Student: Which surface of the target, a cation transporter from Pseudomonas, does this nanobody cover? The target sequence may be just one domain.

Target: MRLHELPLAVQAGQVKSLELISLEGGTYILTAVTAGNPLSVKDDNGVVLRLRSVEHARDLLQGVPELPFQLVHAEAHDQMCGMPPAASEPLRVPIAMRSAW

Starting nanobody: QVQLVESVGGLVQPGDSLRLSCAASGPDVALYNYAWFRQVPGKEREFVSHINVFLQTTYADSVEGRFTISRDSAKRTVYLQMNTLAPEDTAAYYCAAIERYSRYPSDPSEYESWGQGTLVTVSS

In silico complex, binder last:
Amino acid sequence: MRLHELPLAVQAGQVKSLELISLEGGTYILTAVTAGNPLSVKDDNGVVLRLRSVEHARDLLQGVPELPFQLVHAEAHDQMCGMPPAASEPLRVPIAMRSAW
Amino acid sequence: QVQLVESVGGLVQPGDSLRLSCAASGPDVALYNYAWFRQVPGKEREFVSHINVFLQTTYADSVEGRFTISRDSAKRTVYLQMNTLAPEDTAAYYCAAIERYSRYPSDPSEYESWGQGTLVTVSS
């Protein structure tokens, strides 16, 4: 999904939620959760967007209608010693799509 | 921090067209919002046009229908196509950029980065 398509897709009810996926090296990618396959958010050239922080993502998303938003830790590097050894699923944390003020 | 460089402007005749470009360099330039402003000596900078990351555009009333802003993320370039130029369009034209979302794109104080400007002269 291209970034410029995202506001209309949300407004049309095609996107159920957004996921911000934390990657190694302090970058994030944005995924649109649909009824079908989840779609990475891309620039106009089809390159997956890389975001610097949760705040950067929130600022960008001020132009998008509000919907459920989750931070996803795809790797164990953000997990302290409390994660069970048998856990196979990424940690998902609901977060505010807007800044607190 | 982005750096912005406008193309060379020019001297044109009334009714002519001219296309300005603004090359953006730096990290994350594809996620910036861009605008064109213009300034006549002795006056404040006047808003011309804005384009955001969603490709939504805004125009000053004085240029709507004659000017078109666009962006090309692959070339890291913002364009201003100026058609049906008139002597009142004579000004220094500035490219401006902001990464933050703004409800007031016509306000020059919202912008973080500016080009050096390029002169467009439309003969009378």

Tutor: It covers a helical stretch near the start of the chain, another around H56 to G63, and neighbouring loops that carry L49 and R52. Numbering runs sequentially along each chain, with no antibody scheme. All structures and binding outcomes here are computed, not measured.

Student: The first trial is F to Y at position 54, in CDR2, where the phenylalanine rests against target L3, H4, P7, G63 and V64. Does the edit favour binding or disfavour it?

Tutor: It is predicted to favour it, so this becomes the working design. Tyrosine loses the H4 contact, keeps the rest, and hydrogen-bonds to the backbone of target L60. Its hydroxyl probably finds a polar partner in an otherwise largely nonpolar site.

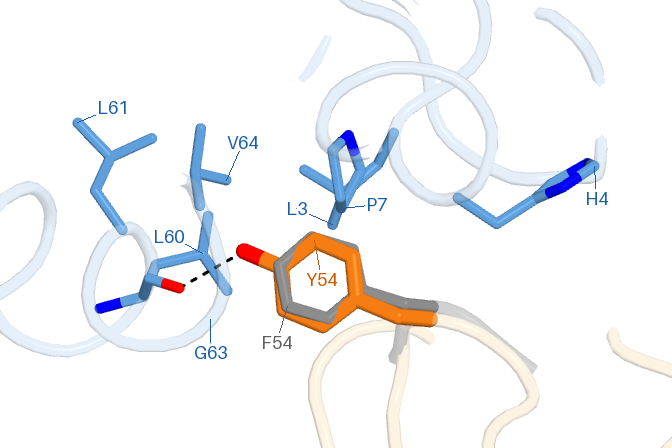
F to Y at position 54 beside target L3, P7, L60 and V64, with the old side chain gray, the new one orange and target residues blue. Dashes in these pictures mark polar contacts in a single prediction; the discussion ignores those that don't recur across predictions.

Student: Next is D to N at position 28, in CDR1. The aspartate forms a salt bridge with target R52. How does binding shift, if at all?

Tutor: It shifts downward in the prediction, and no reliable pose emerges. Asparagine is similar in size but neutral, so the missing charge is the likely cause. D28 stays.

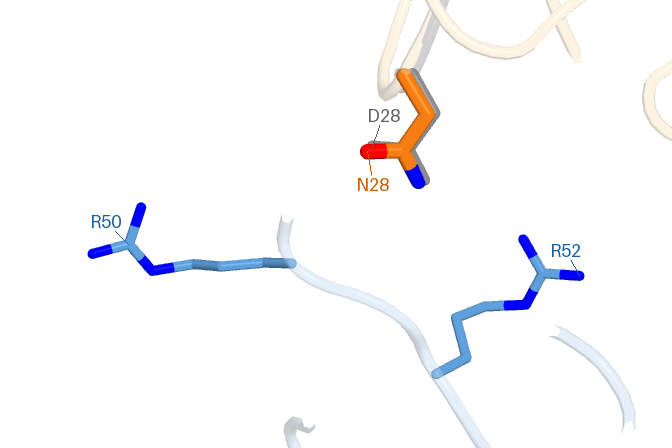
D to N at position 28, with target R50 and R52.

Student: Take A to F at position 30 with Y to N at position 101. The alanine grazes target D43. The tyrosine, in CDR3, lies against target D59, Q62 and G63 and makes a backbone hydrogen bond to D59. Is the pair an upgrade?

Tutor: No, it's a large predicted downgrade, with no dependable placement on the target. Phenylalanine might crowd the loop, or asparagine might cover too little of the helix, but this trial can't separate the two.

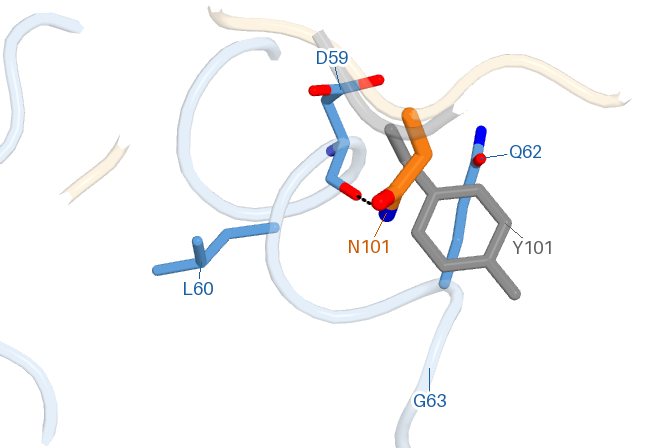
Y to N at position 101, with target D59, L60, Q62 and G63.

Student: What about A to V at position 30, replacing that alanine at the edge of target D43? Would dropping it mean missing a better binder?

Tutor: Yes, keep it: it is predicted to bind better and joins Y54 in the working design. Valine now packs against D43, so a modest increase in size may fill a gap beside the loop.

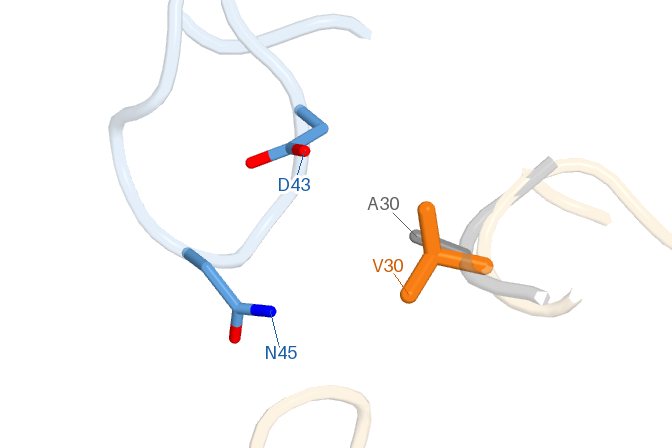
A to V at position 30, with target D43 and N45.

Student: Now R to Y at position 100, where the arginine only brushes target D59. Does the variant gain or lose affinity?

Tutor: It loses a great deal of predicted affinity, and its pose is uncertain. So slight a contact hardly explains that. Arginine may complement the acidic D59 at a distance, or help shape CDR3.

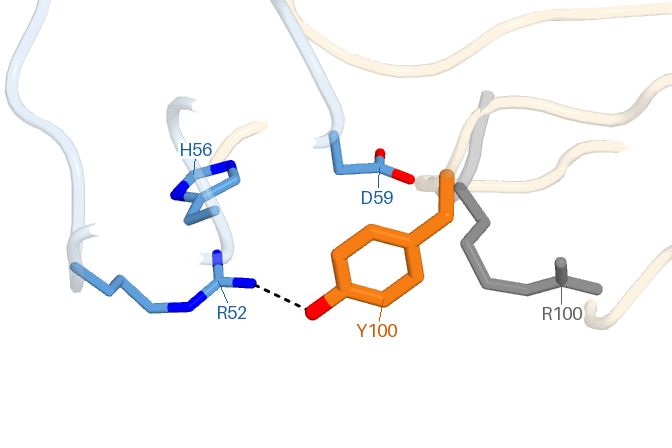
R to Y at position 100, with target R52, H56 and D59.

Student: Consider Y to G at position 101, removing the ring that lies on target D59, Q62 and G63. Is that favourable for binding?

Tutor: It is strongly unfavourable in the prediction, with no trustworthy pose. Glycine could in principle still make the backbone hydrogen bond, but it offers no side chain for packing and probably loosens the loop.

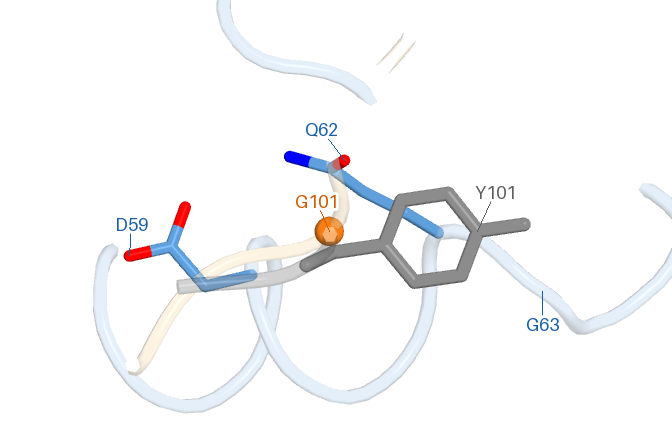
Y to G at position 101, with target D59, Q62 and G63.

Student: With L to S at position 31, in CDR1, the edit replaces a leucine nestled against target L49. Which way does binding move, if it moves?

Tutor: Sharply downward, by prediction, and the binder finds no convincing position. A small polar serine probably can't replace the hydrophobic fit between two leucines.

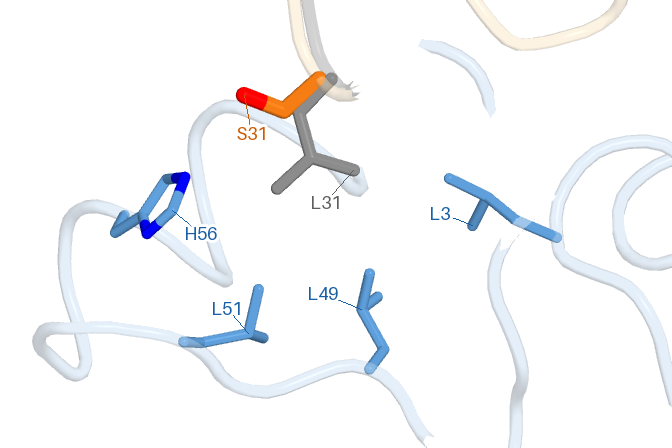
L to S at position 31, laid onto the earlier design's pose, with target L3, L49, L51 and H56.

Student: Here are L to Y at position 55 and R to E at position 103. The leucine leans on target H4, and the arginine just reaches target Q62. Do they upgrade the working design?

Tutor: No, together they are a severe predicted downgrade and leave the pose unresolved. One adds bulk and the other reverses a charge, and either could be responsible.

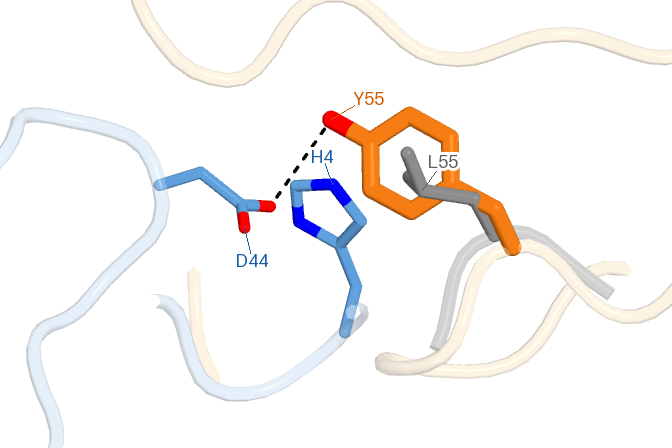
L to Y at position 55, with target H4 and D44.

Student: I'm tempted to skip L to T at position 55, again replacing the leucine on target H4. Would I miss a better binder?

Tutor: No, drop it; predicted binding declines steeply. Threonine makes only glancing contact with H4. It is shorter and more polar, which suggests that leucine's nonpolar reach to the histidine matters.

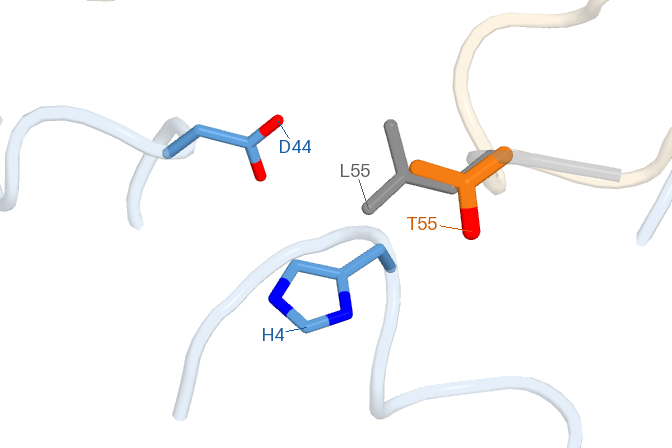
L to T at position 55, with target H4 and D44.

Student: Then Y to F at position 101, where tyrosine covers target D59, Q62 and G63. Is affinity gained or lost?

Tutor: Neither; predicted affinity is about the same, and the working design keeps tyrosine. Phenylalanine preserves the packing and the backbone hydrogen bond to D59. Given the glycine result, the ring seems to matter here while the hydroxyl adds little.

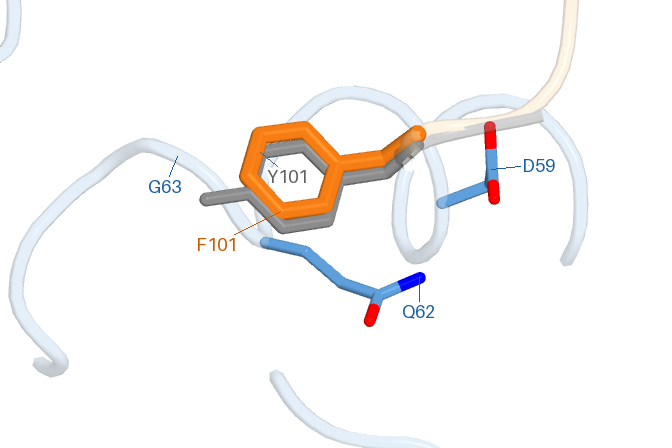
Y to F at position 101, with target D59, Q62 and G63.

Student: Does R to E at position 103 favour binding on its own? That arginine has only the faint contact with target Q62.

Tutor: It heavily disfavours predicted binding. Glutamate has no consistent contact with the target, and the backbone hydrogen bond between the binder's framework S73 and target N45 disappears too. The charge reversal may disturb how the whole binder sits. This edit alone could account for the earlier pair's decline, so tyrosine at position 55 remains unjudged.

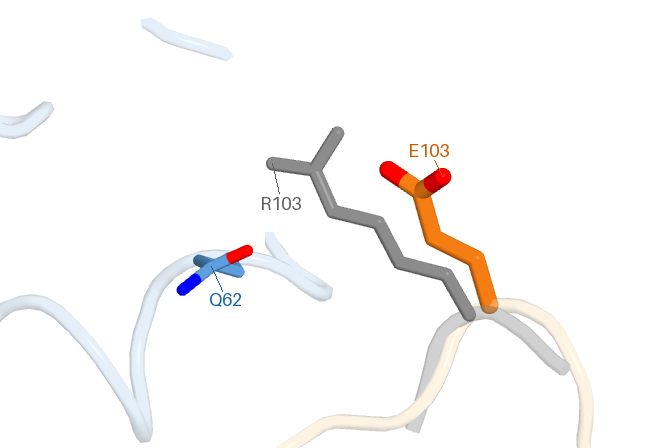
R to E at position 103, with target Q62.

Student: Next come L to T at position 31 and E to T at position 99. The leucine contacts target L49, and the glutamate forms a salt bridge with target R52. How does binding shift?

Tutor: It shifts far downward in the prediction, with no credible pose. The pair gives up both a hydrophobic side chain and a charge. Both losses plausibly hurt, but their shares are unknown.

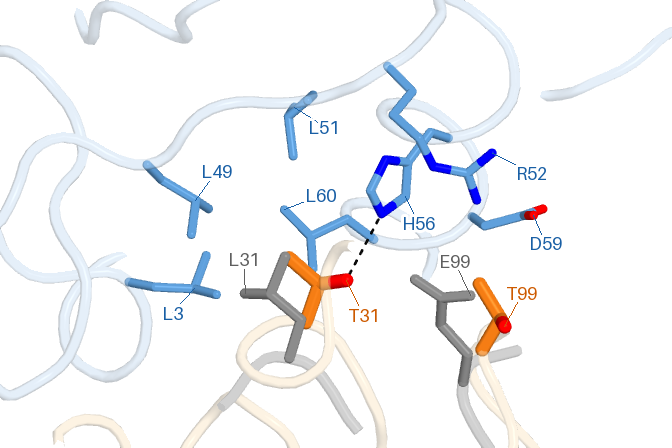
L to T at position 31 and E to T at position 99, with target residues including L49, R52 and H56.

Student: Is Y to W at position 101, together with Y to R at position 104, an upgrade? Y101 sits on target D59, Q62 and G63, while Y104 has no lasting target contact.

Tutor: Yes, it's a predicted upgrade, and both edits enter the working design. Tryptophan keeps the backbone hydrogen bond to D59 and packs against Q62 and G63, though no longer against D59. R104 makes no stable contact either. A broader ring may suit the surface left open by the target's glycine, or arginine may act indirectly. The contacts don't settle which edit helps.

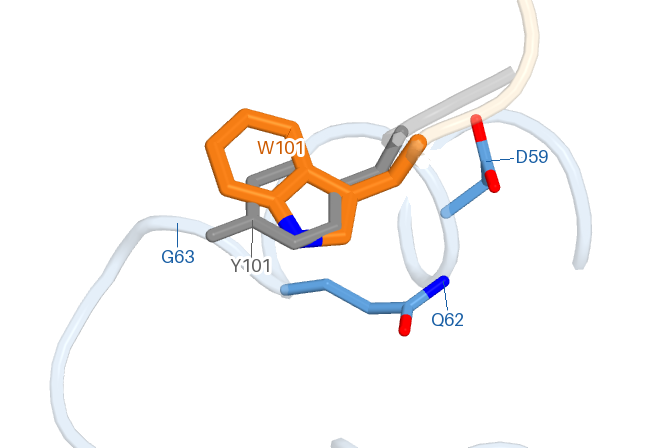
Y to W at position 101, with target D59, Q62 and G63.

Student: Suppose I leave out L to M at position 31, another replacement for the leucine on target L49. Would that mean missing a better binder?

Tutor: No, leave it out; predicted binding declines. Methionine keeps L49 and also reaches target L51 and H56, so touching more residues is no guarantee of improvement. Leucine's branched shape may fit better than a flexible chain, while the small polar replacements probably fill too little space.

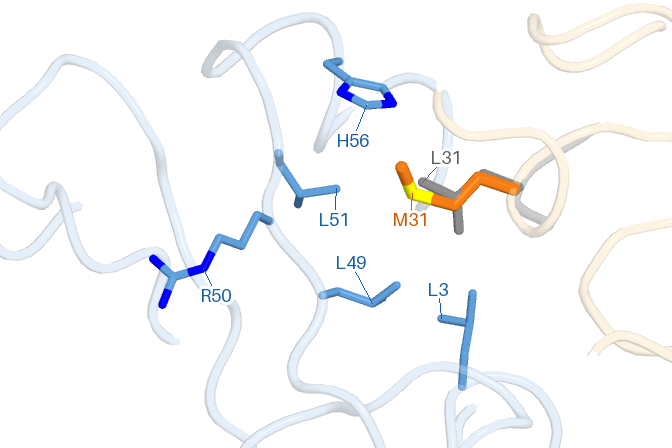
L to M at position 31, with target L3, L49, L51 and H56.

Student: Now Y to F at position 54. The tyrosine packs against target L3, P7, G63 and V64 and hydrogen-bonds to the L60 backbone. Does affinity rise or fall?

Tutor: Predicted affinity falls, so Y54 stays. Phenylalanine regains target H4 but cannot make the hydrogen bond. This mirrors the first trial and supports the inference that the hydroxyl is useful here, unlike at position 101.

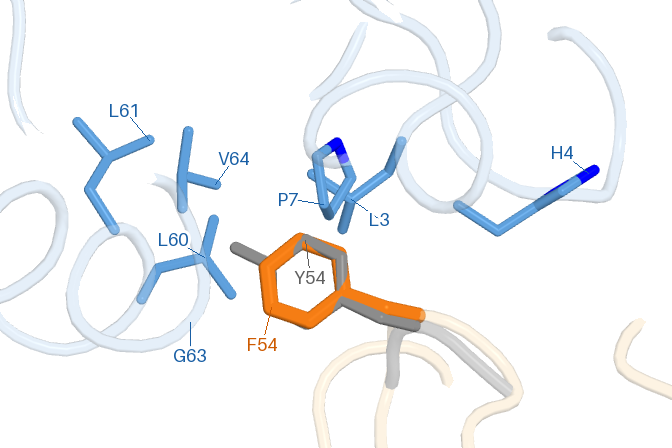
Y to F at position 54, with target L3, H4, P7, L60 and V64.

Student: What about V to T at position 30 combined with Y to F at position 54? In the working design, the valine now only skims target D43 and N45, and the tyrosine has its packing and its bond to target L60. Favourable or unfavourable?

Tutor: Unfavourable, the prediction says. Threonine skims the same residues, while phenylalanine again picks up H4 and loses the bond to L60. Since the edit at position 54 sets the design back by itself, this says little about threonine.

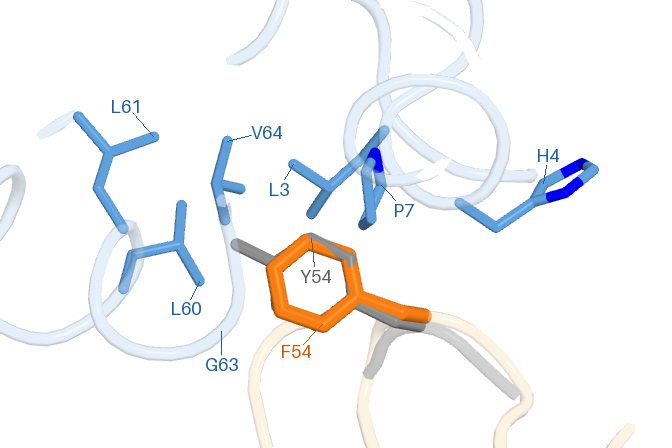
Y to F at position 54, shown with target L3, H4, P7, L60 and V64.

Student: Take R to Y at position 100 with W101 and R104 now in place. The arginine still touches target D59 only lightly. Does binding shift?

Tutor: It shifts steeply downward in the prediction. This time tyrosine is modelled against D59, but that packing doesn't compensate. Both trials of this edit fit the idea that arginine contributes through charge or loop shape.

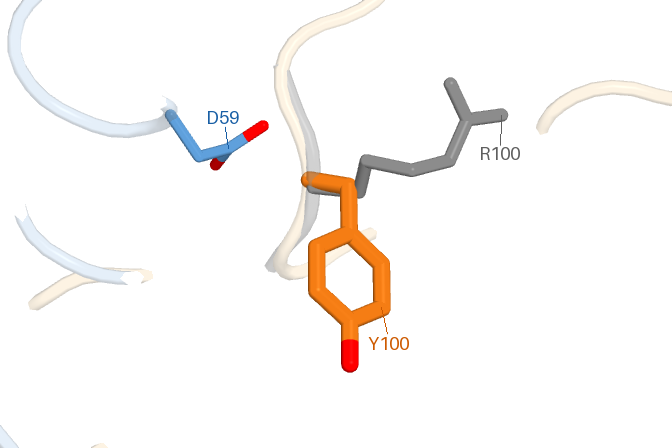
R to Y at position 100, with target D59.

Student: Which design comes out best overall?

Tutor: The one with A to V at position 30, F to Y at position 54, Y to W at position 101 and Y to R at position 104. It is predicted to bind far better than the starting nanobody, although its modelled interface is only moderately certain.

Final design: QVQLVESVGGLVQPGDSLRLSCAASGPDVVLYNYAWFRQVPGKEREFVSHINVYLQTTYADSVEGRFTISRDSAKRTVYLQMNTLAPEDTAAYYCAAIERWSRRPSDPSEYESWGQGTLVTVSS

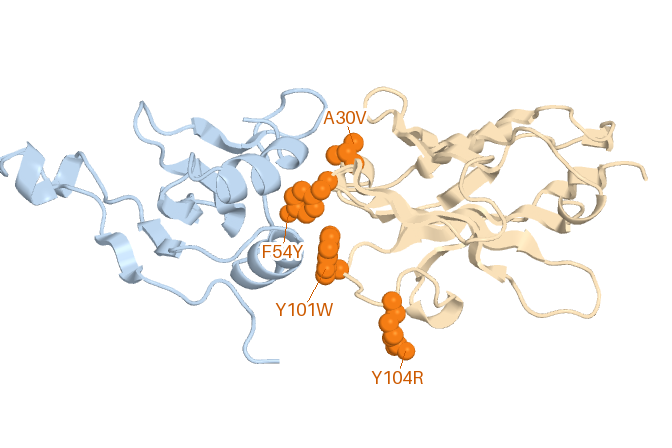
The whole final complex, with the target pale blue, the binder pale orange and side chains that differ from the start as orange spheres.

Student: So what does this target want from a binder?

Tutor: The predictions favour aromatic rings on its helical surface. Binder position 54 does best with tyrosine, which packs among target L3, P7, G63 and V64 and bonds to the L60 backbone. Position 101 suits a ring over target Q62 and G63, with a backbone hydrogen bond to D59; the best design pairs tryptophan there with R104.

Around those rings, they favour leucines at binder positions 31 and 55, against target L49 and H4, and valine over alanine at position 30. Binder V53 also packs on target L3, and framework S73 and A74 meet the target's D44 and N45 loop, though none of those three is varied. Target R52 pairs with the binder's acidic D28 and E99, with the clearer evidence for D28.

The predictions argue against neutralising D28, shortening either leucine to a polar residue, putting methionine at position 31, or removing the hydroxyl at 54 or the ring at 101. They also favour keeping binder R100 and R103: although both hardly touch the target, tyrosine at the first or glutamate at the second carries a large predicted cost.